# Shaping a minibinder for phosphoribosyl-AMP cyclohydrolase

A tryptophan on a helix, flanked by charged neighbours, marks our site on phosphoribosyl-AMP cyclohydrolase from Pyrobaculum calidifontis. A 92-residue minibinder meets this target mainly through its third and fourth helices. Every structure and binding verdict here is predicted, not measured.

Target sequence: MDAVPLATPEEAWRIAKSLNYRHIGGTVVAVVQDVETGEVLMVGHMDPVAVVLTLTTGLAHYYSTSRKRIWLKGETSGHYQIVKEFRTDCDGDAVVLKVVQIGAACHTGARSCFSSPASFKIRLNRDA

Starting binder: MTEAERIAQEAIKYAEKGDFEGAIKLARKLADTELGREILRVLEEFAGFLKKLEDEGRLDEAEEFKEFAKEVFREIITLKMRLYERRRRAQQ

Modelled complex:
């Protein structure tokens, strides 16, 4: 596995403390992009422990708001997300993860949860 | 209760008392894959940073970090136990 830590425990702790965990379950929102294509793969939630684990292992970890516990992306499927970049937003309540996605990001088997065959899409009509 | 669940529960008890070295010794018994060993290495690095803060006399910071580390250890050991149990089921 080619994951590399992005931060030491000290750096990860300071980053995690700096975020504004104001969303459900004491979390920030994580927008996850394919580092190669820029495709948005999924949206997840991260509590402080998930942030620290992600930064210190280089593997994306999320917080399940329904199960109230951390989980390692790919722990069942092997479809891990190797994190190459972690960016915070201006309010500190959301982050962007740019990842190398192993296999499919979606449980349906689709690469992205937003590009699966069942996903709903509407586009603006350019010549209305 | 499985052997892994017993080990994890005992390790969490050590961590809740602030005995992170004791927690790590127990958690090592669950480190049977490269991923499991990497997660264990993270716990070791957290304990190491706490010791650094204490050795440098940064005691208020050390106390704050210690309380965070208890939460980190609990959640990580629980995750580690779950990963261990899932692998054993997949091998059956």
């Amino acid at each position: 596995m080619d994951a590399v830590p992005l931060a030491t425990p000290e750096e990860a702790w300071r980053i995690a403390k700096s975020l504004n965990y104001r969303h459900i379950g004491g979390t920030v929102v994580a927008v996850v992009q394919d580092v190669e294509t820029g495709e948005v793969l999924m949206v997840g939630h991260m509590d402080p422990v998930a942030v620290v684990l992600t930064l210190t292992t280089g593997l994306a970890h999320y917080y399940s708001t329904s199960r109230k516990r951390i989980w390692l992306k790919g722990e069942t499927s092997g479809h891990y997300q190797i994190v190459k970049e972690f960016r915070t937003d201006c309010d500190g309540d959301a982050v962007v993860l740019k990842v190398v996605q192993i296999g499919a990001a979606c449980h349906t088997g689709a690469r992205s949860c937003f590009s699966s065959p069942a996903s709903f899409k509407i586009r603006l009509n350019r010549d209305a | 209760m499985t052997e892994a669940e017993r080990i994890a529960q005992e390790a969490i008890k050590y961590a809740e008392k602030g005995d992170f070295e004791g927690a790590i010794k127990l958690a090592r018994k669950l480190a049977d894959t490269e991923l499991g060993r990497e997660i264990l290495r993270v716990l070791e690095e957290f304990a190491g940073f706490l010791k650094k803060l204490e050795d440098e006399g940064r005691l208020d910071e050390a106390e704050e970090f210690k309380e965070f580390a208890k939460e980190v250890f609990r959640e990580i050991i629980t995750l580690k136990m779950r990963l261990y149990e899932r692998r054993r089921r997949a091998q059956q």

Each design is compared with the parent sequence, the best so far. Swapped residues always belong to the binder, and the residues they touch to the target.

## Design 1

Q: Binder Val42 rests on target Thr56, and binder Glu75 on Val49 and Ile70. If the parent sequence acquires Val42→Asp and Glu75→Phe, which way does binding move?

A: Slightly downward, by prediction. Phe75 reaches Leu53, His61, Ile70 and Trp71, but Asp42 finds no steady partner. A charge may sit poorly beside Thr56, though either swap could be responsible.

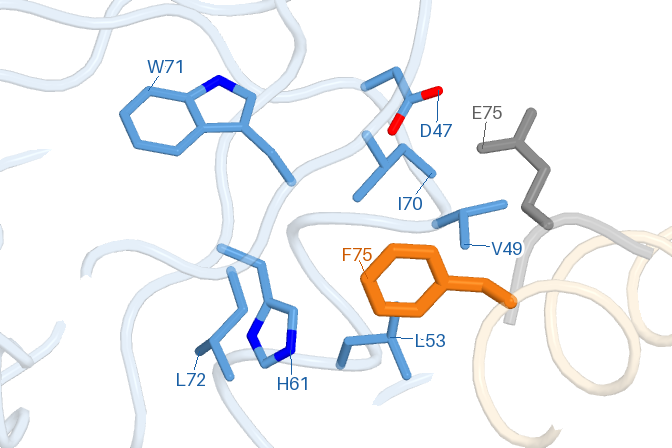
Binder Glu75→Phe (old side chain gray, new orange) is shown with target Leu53, His61, Ile70 and Trp71 (blue). In every panel, a dashed line is a polar contact in that particular model; the text follows the consensus of the predictions, so the two can differ.

## Design 2

Q: Binder Ile76 touches Leu53, while Leu79 grazes His61, Leu72 and target Glu75. Before we order Ile76→Val and Leu79→Asp, do they hurt binding?

A: No, they are predicted to help, and both carry forward. Val76 keeps Leu53, and binder Lys52 gains a salt bridge to Glu10. Asp79 sits near the like-charged target Glu75, so the local contacts don't explain the gain.

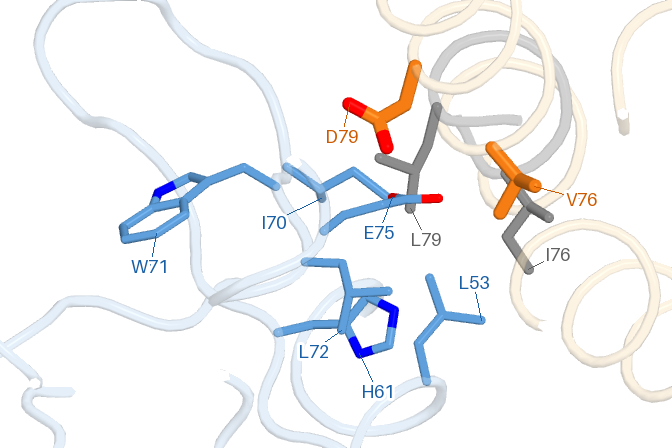
Leu79→Asp and Ile76→Val face target Leu53, Leu72 and Glu75.

## Design 3

Q: On helix 3, binder Glu38 lacks a steady partner, and Val42 touches Thr56 and Thr57. Would Glu38→Ile and Val42→Ala leave binding unaffected?

A: No, predicted binding rises slightly, making this the parent sequence. Ile38 lies against Met1, Thr57 and Leu59, while Ala42 only skims the threonines. The new hydrophobic packing may outweigh that loss.

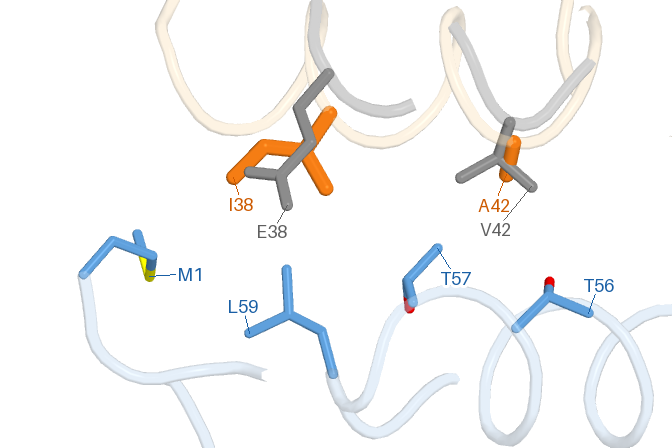
Glu38→Ile and Val42→Ala face target Met1, Thr56, Thr57 and Leu59.

## Design 4

Q: Binder Glu45 touches Pro9, and Phe46 covers Pro9, Val52 and Thr56. Where would Glu45→Arg and Phe46→Ile take binding?

A: Probably nowhere; the prediction is flat. Arg45 keeps Pro9 and hydrogen-bonds to the Thr56 backbone, while Ile46 retains only Pro9. Both changes may be minor.

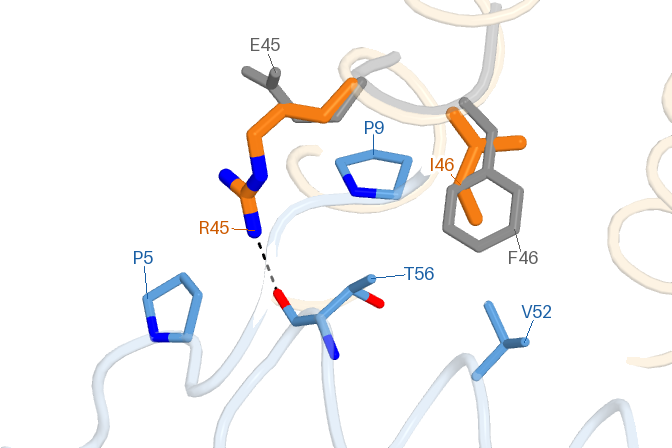
Phe46→Ile and Glu45→Arg face target Pro9, Val52 and Thr56.

## Design 5

Q: Binder Leu35 touches target Met1, Leu72 and Glu75; Glu45 meets Pro9, Glu71 meets Val49, and Val76 meets Leu53. Would ordering Leu35→Ala, Glu45→Arg, Glu71→Pro and Val76→Ala cost us binding?

A: No, the set is computed to be essentially neutral, and the parent sequence stays. Ala35 touches Tyr80, Arg45 and Pro71 keep the old packing partners, and Ala76 scarcely reaches Leu53. Bulk at 35 and 76 seems dispensable.

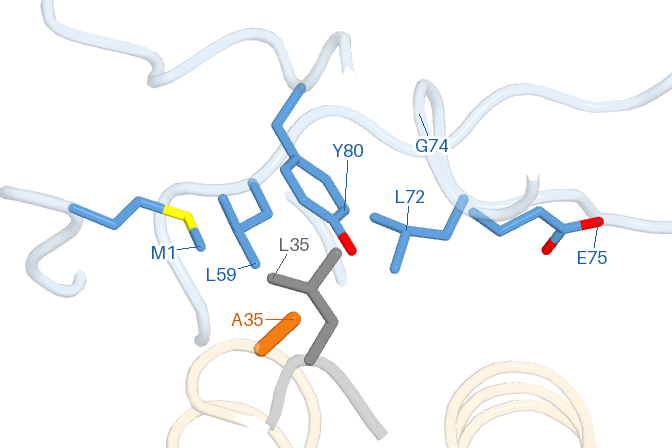
Leu35→Ala appears with target Met1, Leu72 and Tyr80.

## Design 6

Q: Binder Ala42 skims Thr56 and Thr57, and Arg82 leans on the like-charged Arg69. Is it true that Ala42→Ile and Arg82→Ser would change nothing?

A: No, predicted binding drops. Ile42 touches both threonines, but binder Ile38 loses Leu59, binder Ile39 loses Thr57, and Ser82 has no lasting contact. Isoleucine may crowd its neighbours, although the swaps aren't separated.

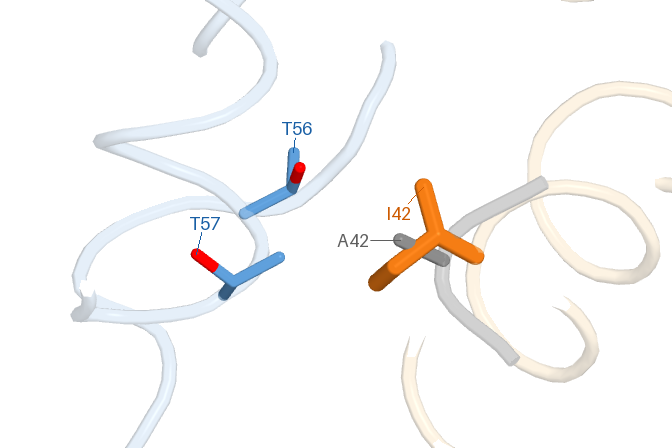
Ala42→Ile appears with target Thr56 and Thr57.

## Design 7

Q: Binder Phe46 covers Pro9, Val52 and Thr56, while Glu71 touches Val49 near target Asp47. With Phe46→Ile and Glu71→Pro, which way does binding go?

A: It is expected to stay level. Ile46 holds only Pro9, and Pro71 brushes Val49. New packing elsewhere, including binder Val72 against Leu53, may compensate.

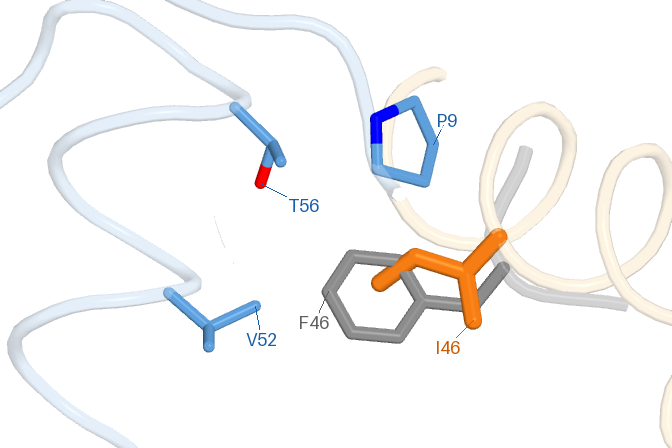
Phe46→Ile appears with target Pro9, Val52 and Thr56.

## Design 8

Q: Binder Lys52 grazes Glu10, and Val76 rests on Leu53. Before Lys52→Arg and Val76→Trp go on the order sheet, do they hurt?

A: Yes, modelled binding suffers. Arg52 still just grazes Glu10, while Trp76 leaves Leu53 and hardly meets Ile70. The indole is plausibly too large for this spot.

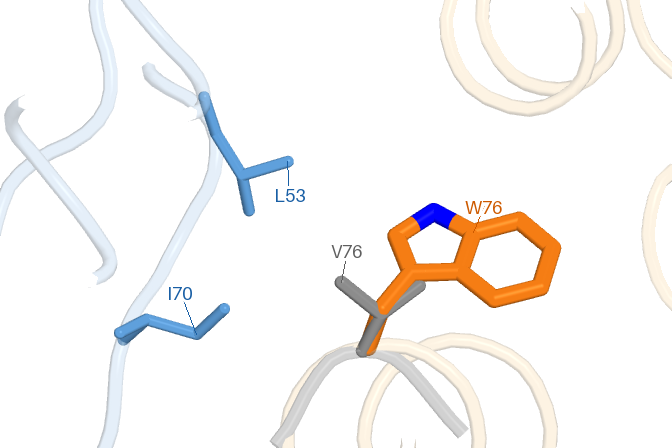
Val76→Trp appears with target Leu53 and Ile70.

## Design 9

Q: Binder Leu35 touches target Met1, Leu72 and Glu75, and Asp79 lies near that same glutamate. Glu45 meets Pro9, and Val76 meets Leu53. Would Leu35→Ala, Glu45→Arg, Val76→Ala and Asp79→Thr leave binding unaffected?

A: No, predicted binding rises slightly, and all four carry forward. Ala35 touches Tyr80, Arg45 keeps Pro9, Ala76 keeps Leu53, and Thr79 settles on Leu72. Design 5 shares the first three swaps, hinting that relief of repulsion at 79 helps, though its proline clouds the comparison.

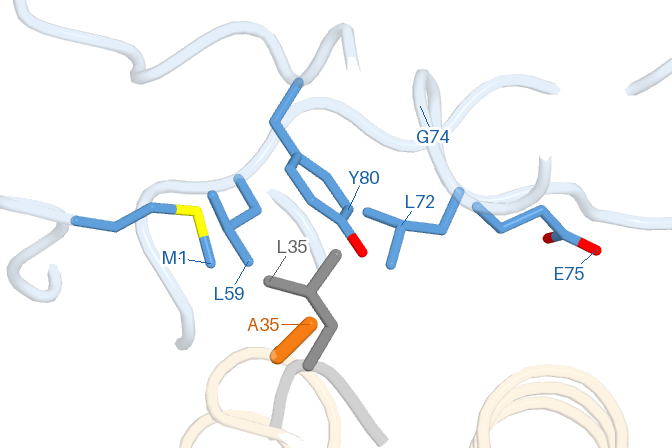
Leu35→Ala appears with target Leu72, Glu75 and Tyr80.

## Design 10

Q: Binder Phe49 covers Pro9, Glu10 and Trp13; Arg82 bonds to the Ile70 backbone and pairs with target Glu75. Where would Phe49→Arg and Arg82→His send binding?

A: Downward, the prediction says. Arg49 forms a salt bridge with Glu10, but binder Arg58 loses its own, and His82 makes only glancing contact. Uncovering Pro9 and Trp13 is a likely cost.

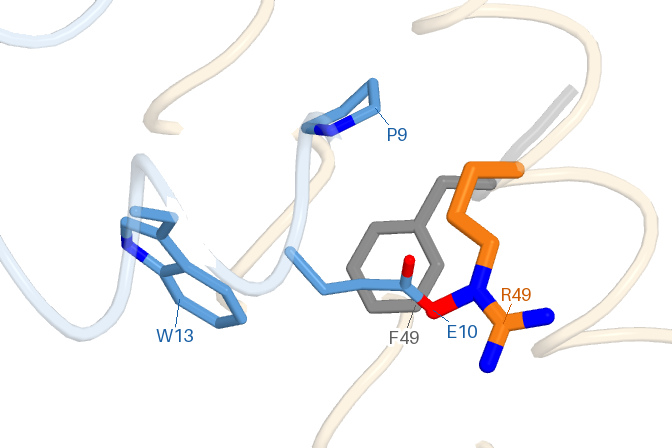
Phe49→Arg appears with target Pro9, Glu10 and Trp13.

## Design 11

Q: Binder Phe49 covers that same patch, while Arg86 pairs with target Glu75 and hydrogen-bonds to Thr76. If we order Phe49→Leu and Arg86→Ser, does binding suffer?

A: No, they are modelled as essentially neutral. Leu49 keeps Pro9 and Glu10, and Ser86 bonds to the Thr76 backbone. Position 49 seems to need hydrophobicity more than a ring.

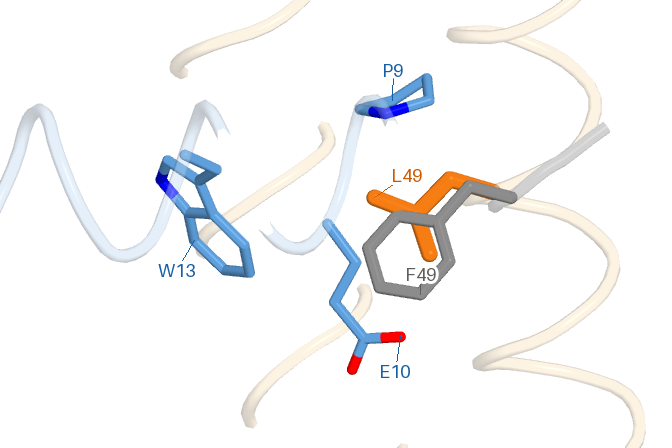
Phe49→Leu appears with target Pro9, Glu10 and Trp13.

## Design 12

Q: Binder Phe46 covers Pro9, Val52 and Thr56, Lys51 lacks a steady partner, loop residue Arg58 pairs with Glu10, and Glu71 brushes Val49. Is binding indifferent to Phe46→Ile, Lys51→Glu, Arg58→Lys and Glu71→Pro?

A: Yes, essentially, as computed. Ile46 keeps Pro9, Pro71 touches Val49, and neither Glu51 nor Lys58 engages. The loop's salt bridge appears expendable.

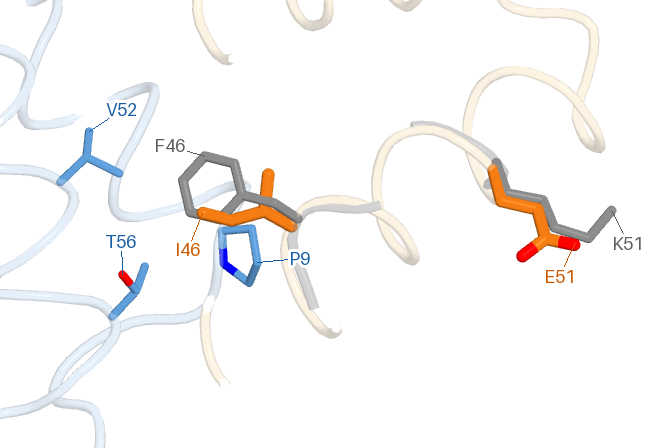
Phe46→Ile and Lys51→Glu appear with target Pro9, Val52 and Thr56.

## Design 13

Q: On helix 4, binder Glu61 grazes Trp13 and Phe65 lies against it. Suppose we make Glu61→Thr and Phe65→Trp: which way does binding move?

A: Predicted binding stays flat. Both new residues touch Trp13, and Trp65 adds Pro9. Binder Arg86 loses its salt bridge, perhaps offsetting the extra packing.

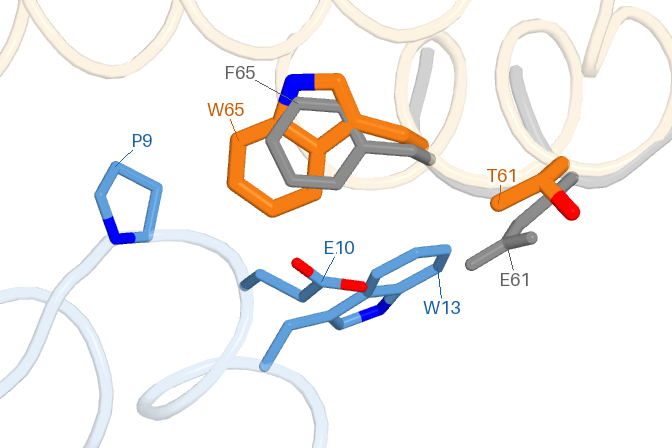
Phe65→Trp and Glu61→Thr face target Pro9 and Trp13.

## Design 14

Q: Binder Glu34 bonds to the Met1 backbone, and Arg82 holds target Ile70 and Glu75. Before we order Glu34→Asp and Arg82→Leu, is there any harm?

A: No, the expected effect is about neutral. Asp34 touches Met1 without the hydrogen bond, and Leu82 only brushes the target. These polar links probably add little, perhaps because water competes for them.

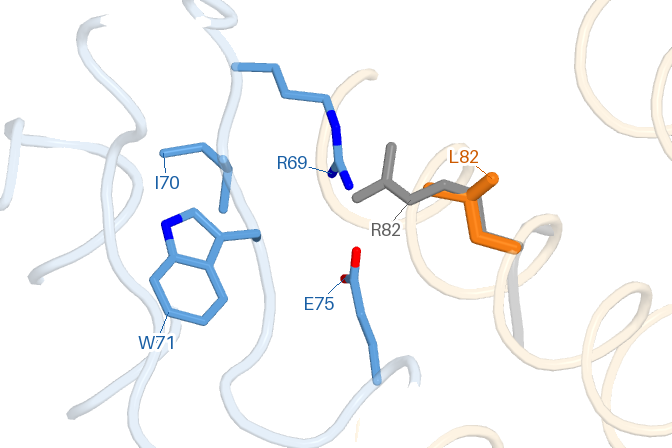
Arg82→Leu appears with target Arg69, Ile70 and Glu75.

## Design 15

Q: Binder Ala42 rests on Thr56, and Arg58 pairs with Glu10. Is it true that Ala42→Val and Arg58→Asp leave binding unaffected?

A: Yes, the prediction is essentially unchanged. Val42 adds Thr57, binder Ile38 loses Leu59, and Asp58 disengages. Valine apparently fits, trading one contact for another.

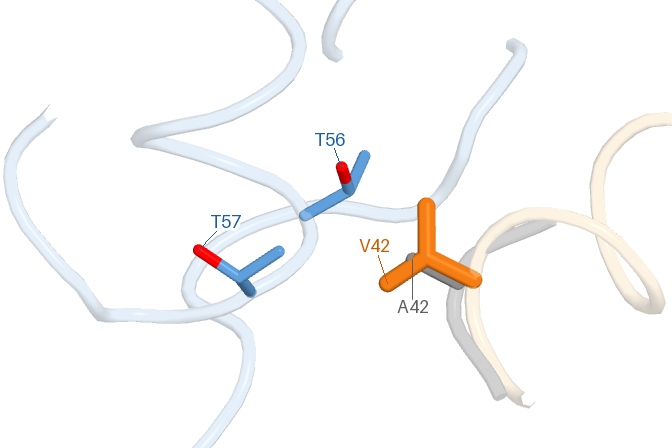
Ala42→Val appears with target Thr56 and Thr57.

## Design 16

Q: Binder Ala42 touches Thr56, and Phe65 touches Trp13. If the parent sequence acquires Ala42→Ser and Phe65→Ile, where does binding go?

A: Probably nowhere, as modelled. Ser42 hydrogen-bonds to Thr56, and Ile65 keeps Trp13. A small polar residue at 42 and an aliphatic one at 65 seem adequate.

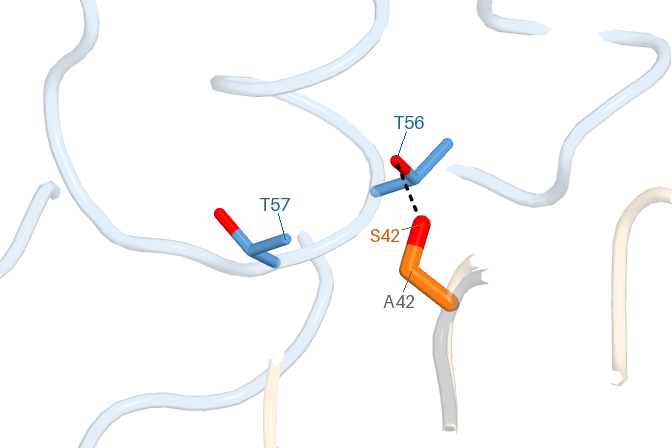
Ala42→Ser appears with target Thr56 and Thr57.

## Design 17

Q: Binder Ile38 touches Thr57 and Leu59, Glu64 meets Trp13 and Lys17, Phe68 spans Trp13, Pro48, Val49 and Val52, and Arg82 holds target Ile70 and Glu75. Would ordering Ile38→Tyr, Glu64→Gln, Phe68→Ile and Arg82→Asp hurt?

A: No, together they are predicted to be about neutral. Tyr38 bonds to the Met1 and Ala3 backbones, and Asp82 pairs with Arg69. That may compensate for Gln64 and Ile68 keeping only Trp13.

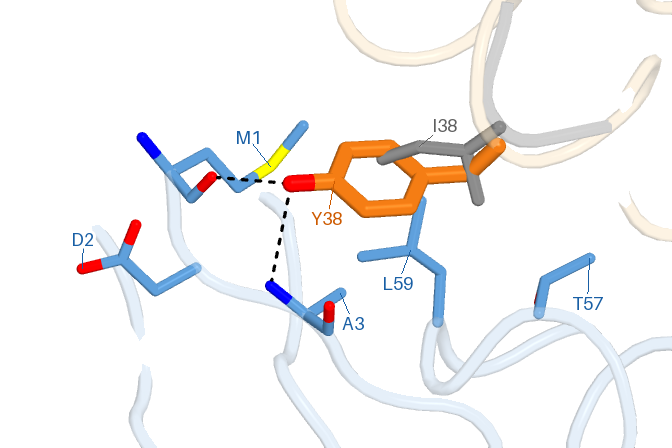
Ile38→Tyr appears with target Met1, Ala3 and Leu59.

## What this target wants

Design 9 is the best overall, predicted to bind far better than the start. It carries Leu35→Ala, Glu38→Ile, Val42→Ala, Glu45→Arg, Ile76→Ala and Leu79→Thr.

Final binder: MTEAERIAQEAIKYAEKGDFEGAIKLARKLADTEAGRIILRALERFAGFLKKLEDEGRLDEAEEFKEFAKEVFREAITTKMRLYERRRRAQQ

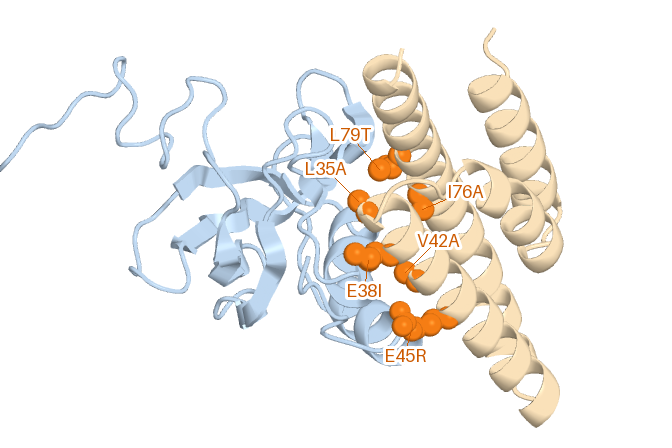
The final complex shows the target in pale blue and the binder in pale orange, with changed side chains as orange spheres.

The predictions favor hydrophobic residues at binder positions 46, 49, 65 and 68, covering target Pro9, Trp13 and Val52; each tolerates an aliphatic replacement in the combinations tried. They also favor a sizeable side chain at 38 against target Leu59, small ones at 42 and 76 against target Thr56 and Leu53, and uncharged threonine at 79 beside target Leu72. Individual salt bridges from binder 58, 64, 82 and 86 look negotiable.

The likely things to avoid, each inferred from paired swaps, are aspartate or isoleucine at binder 42, arginine at 49 and tryptophan at 76.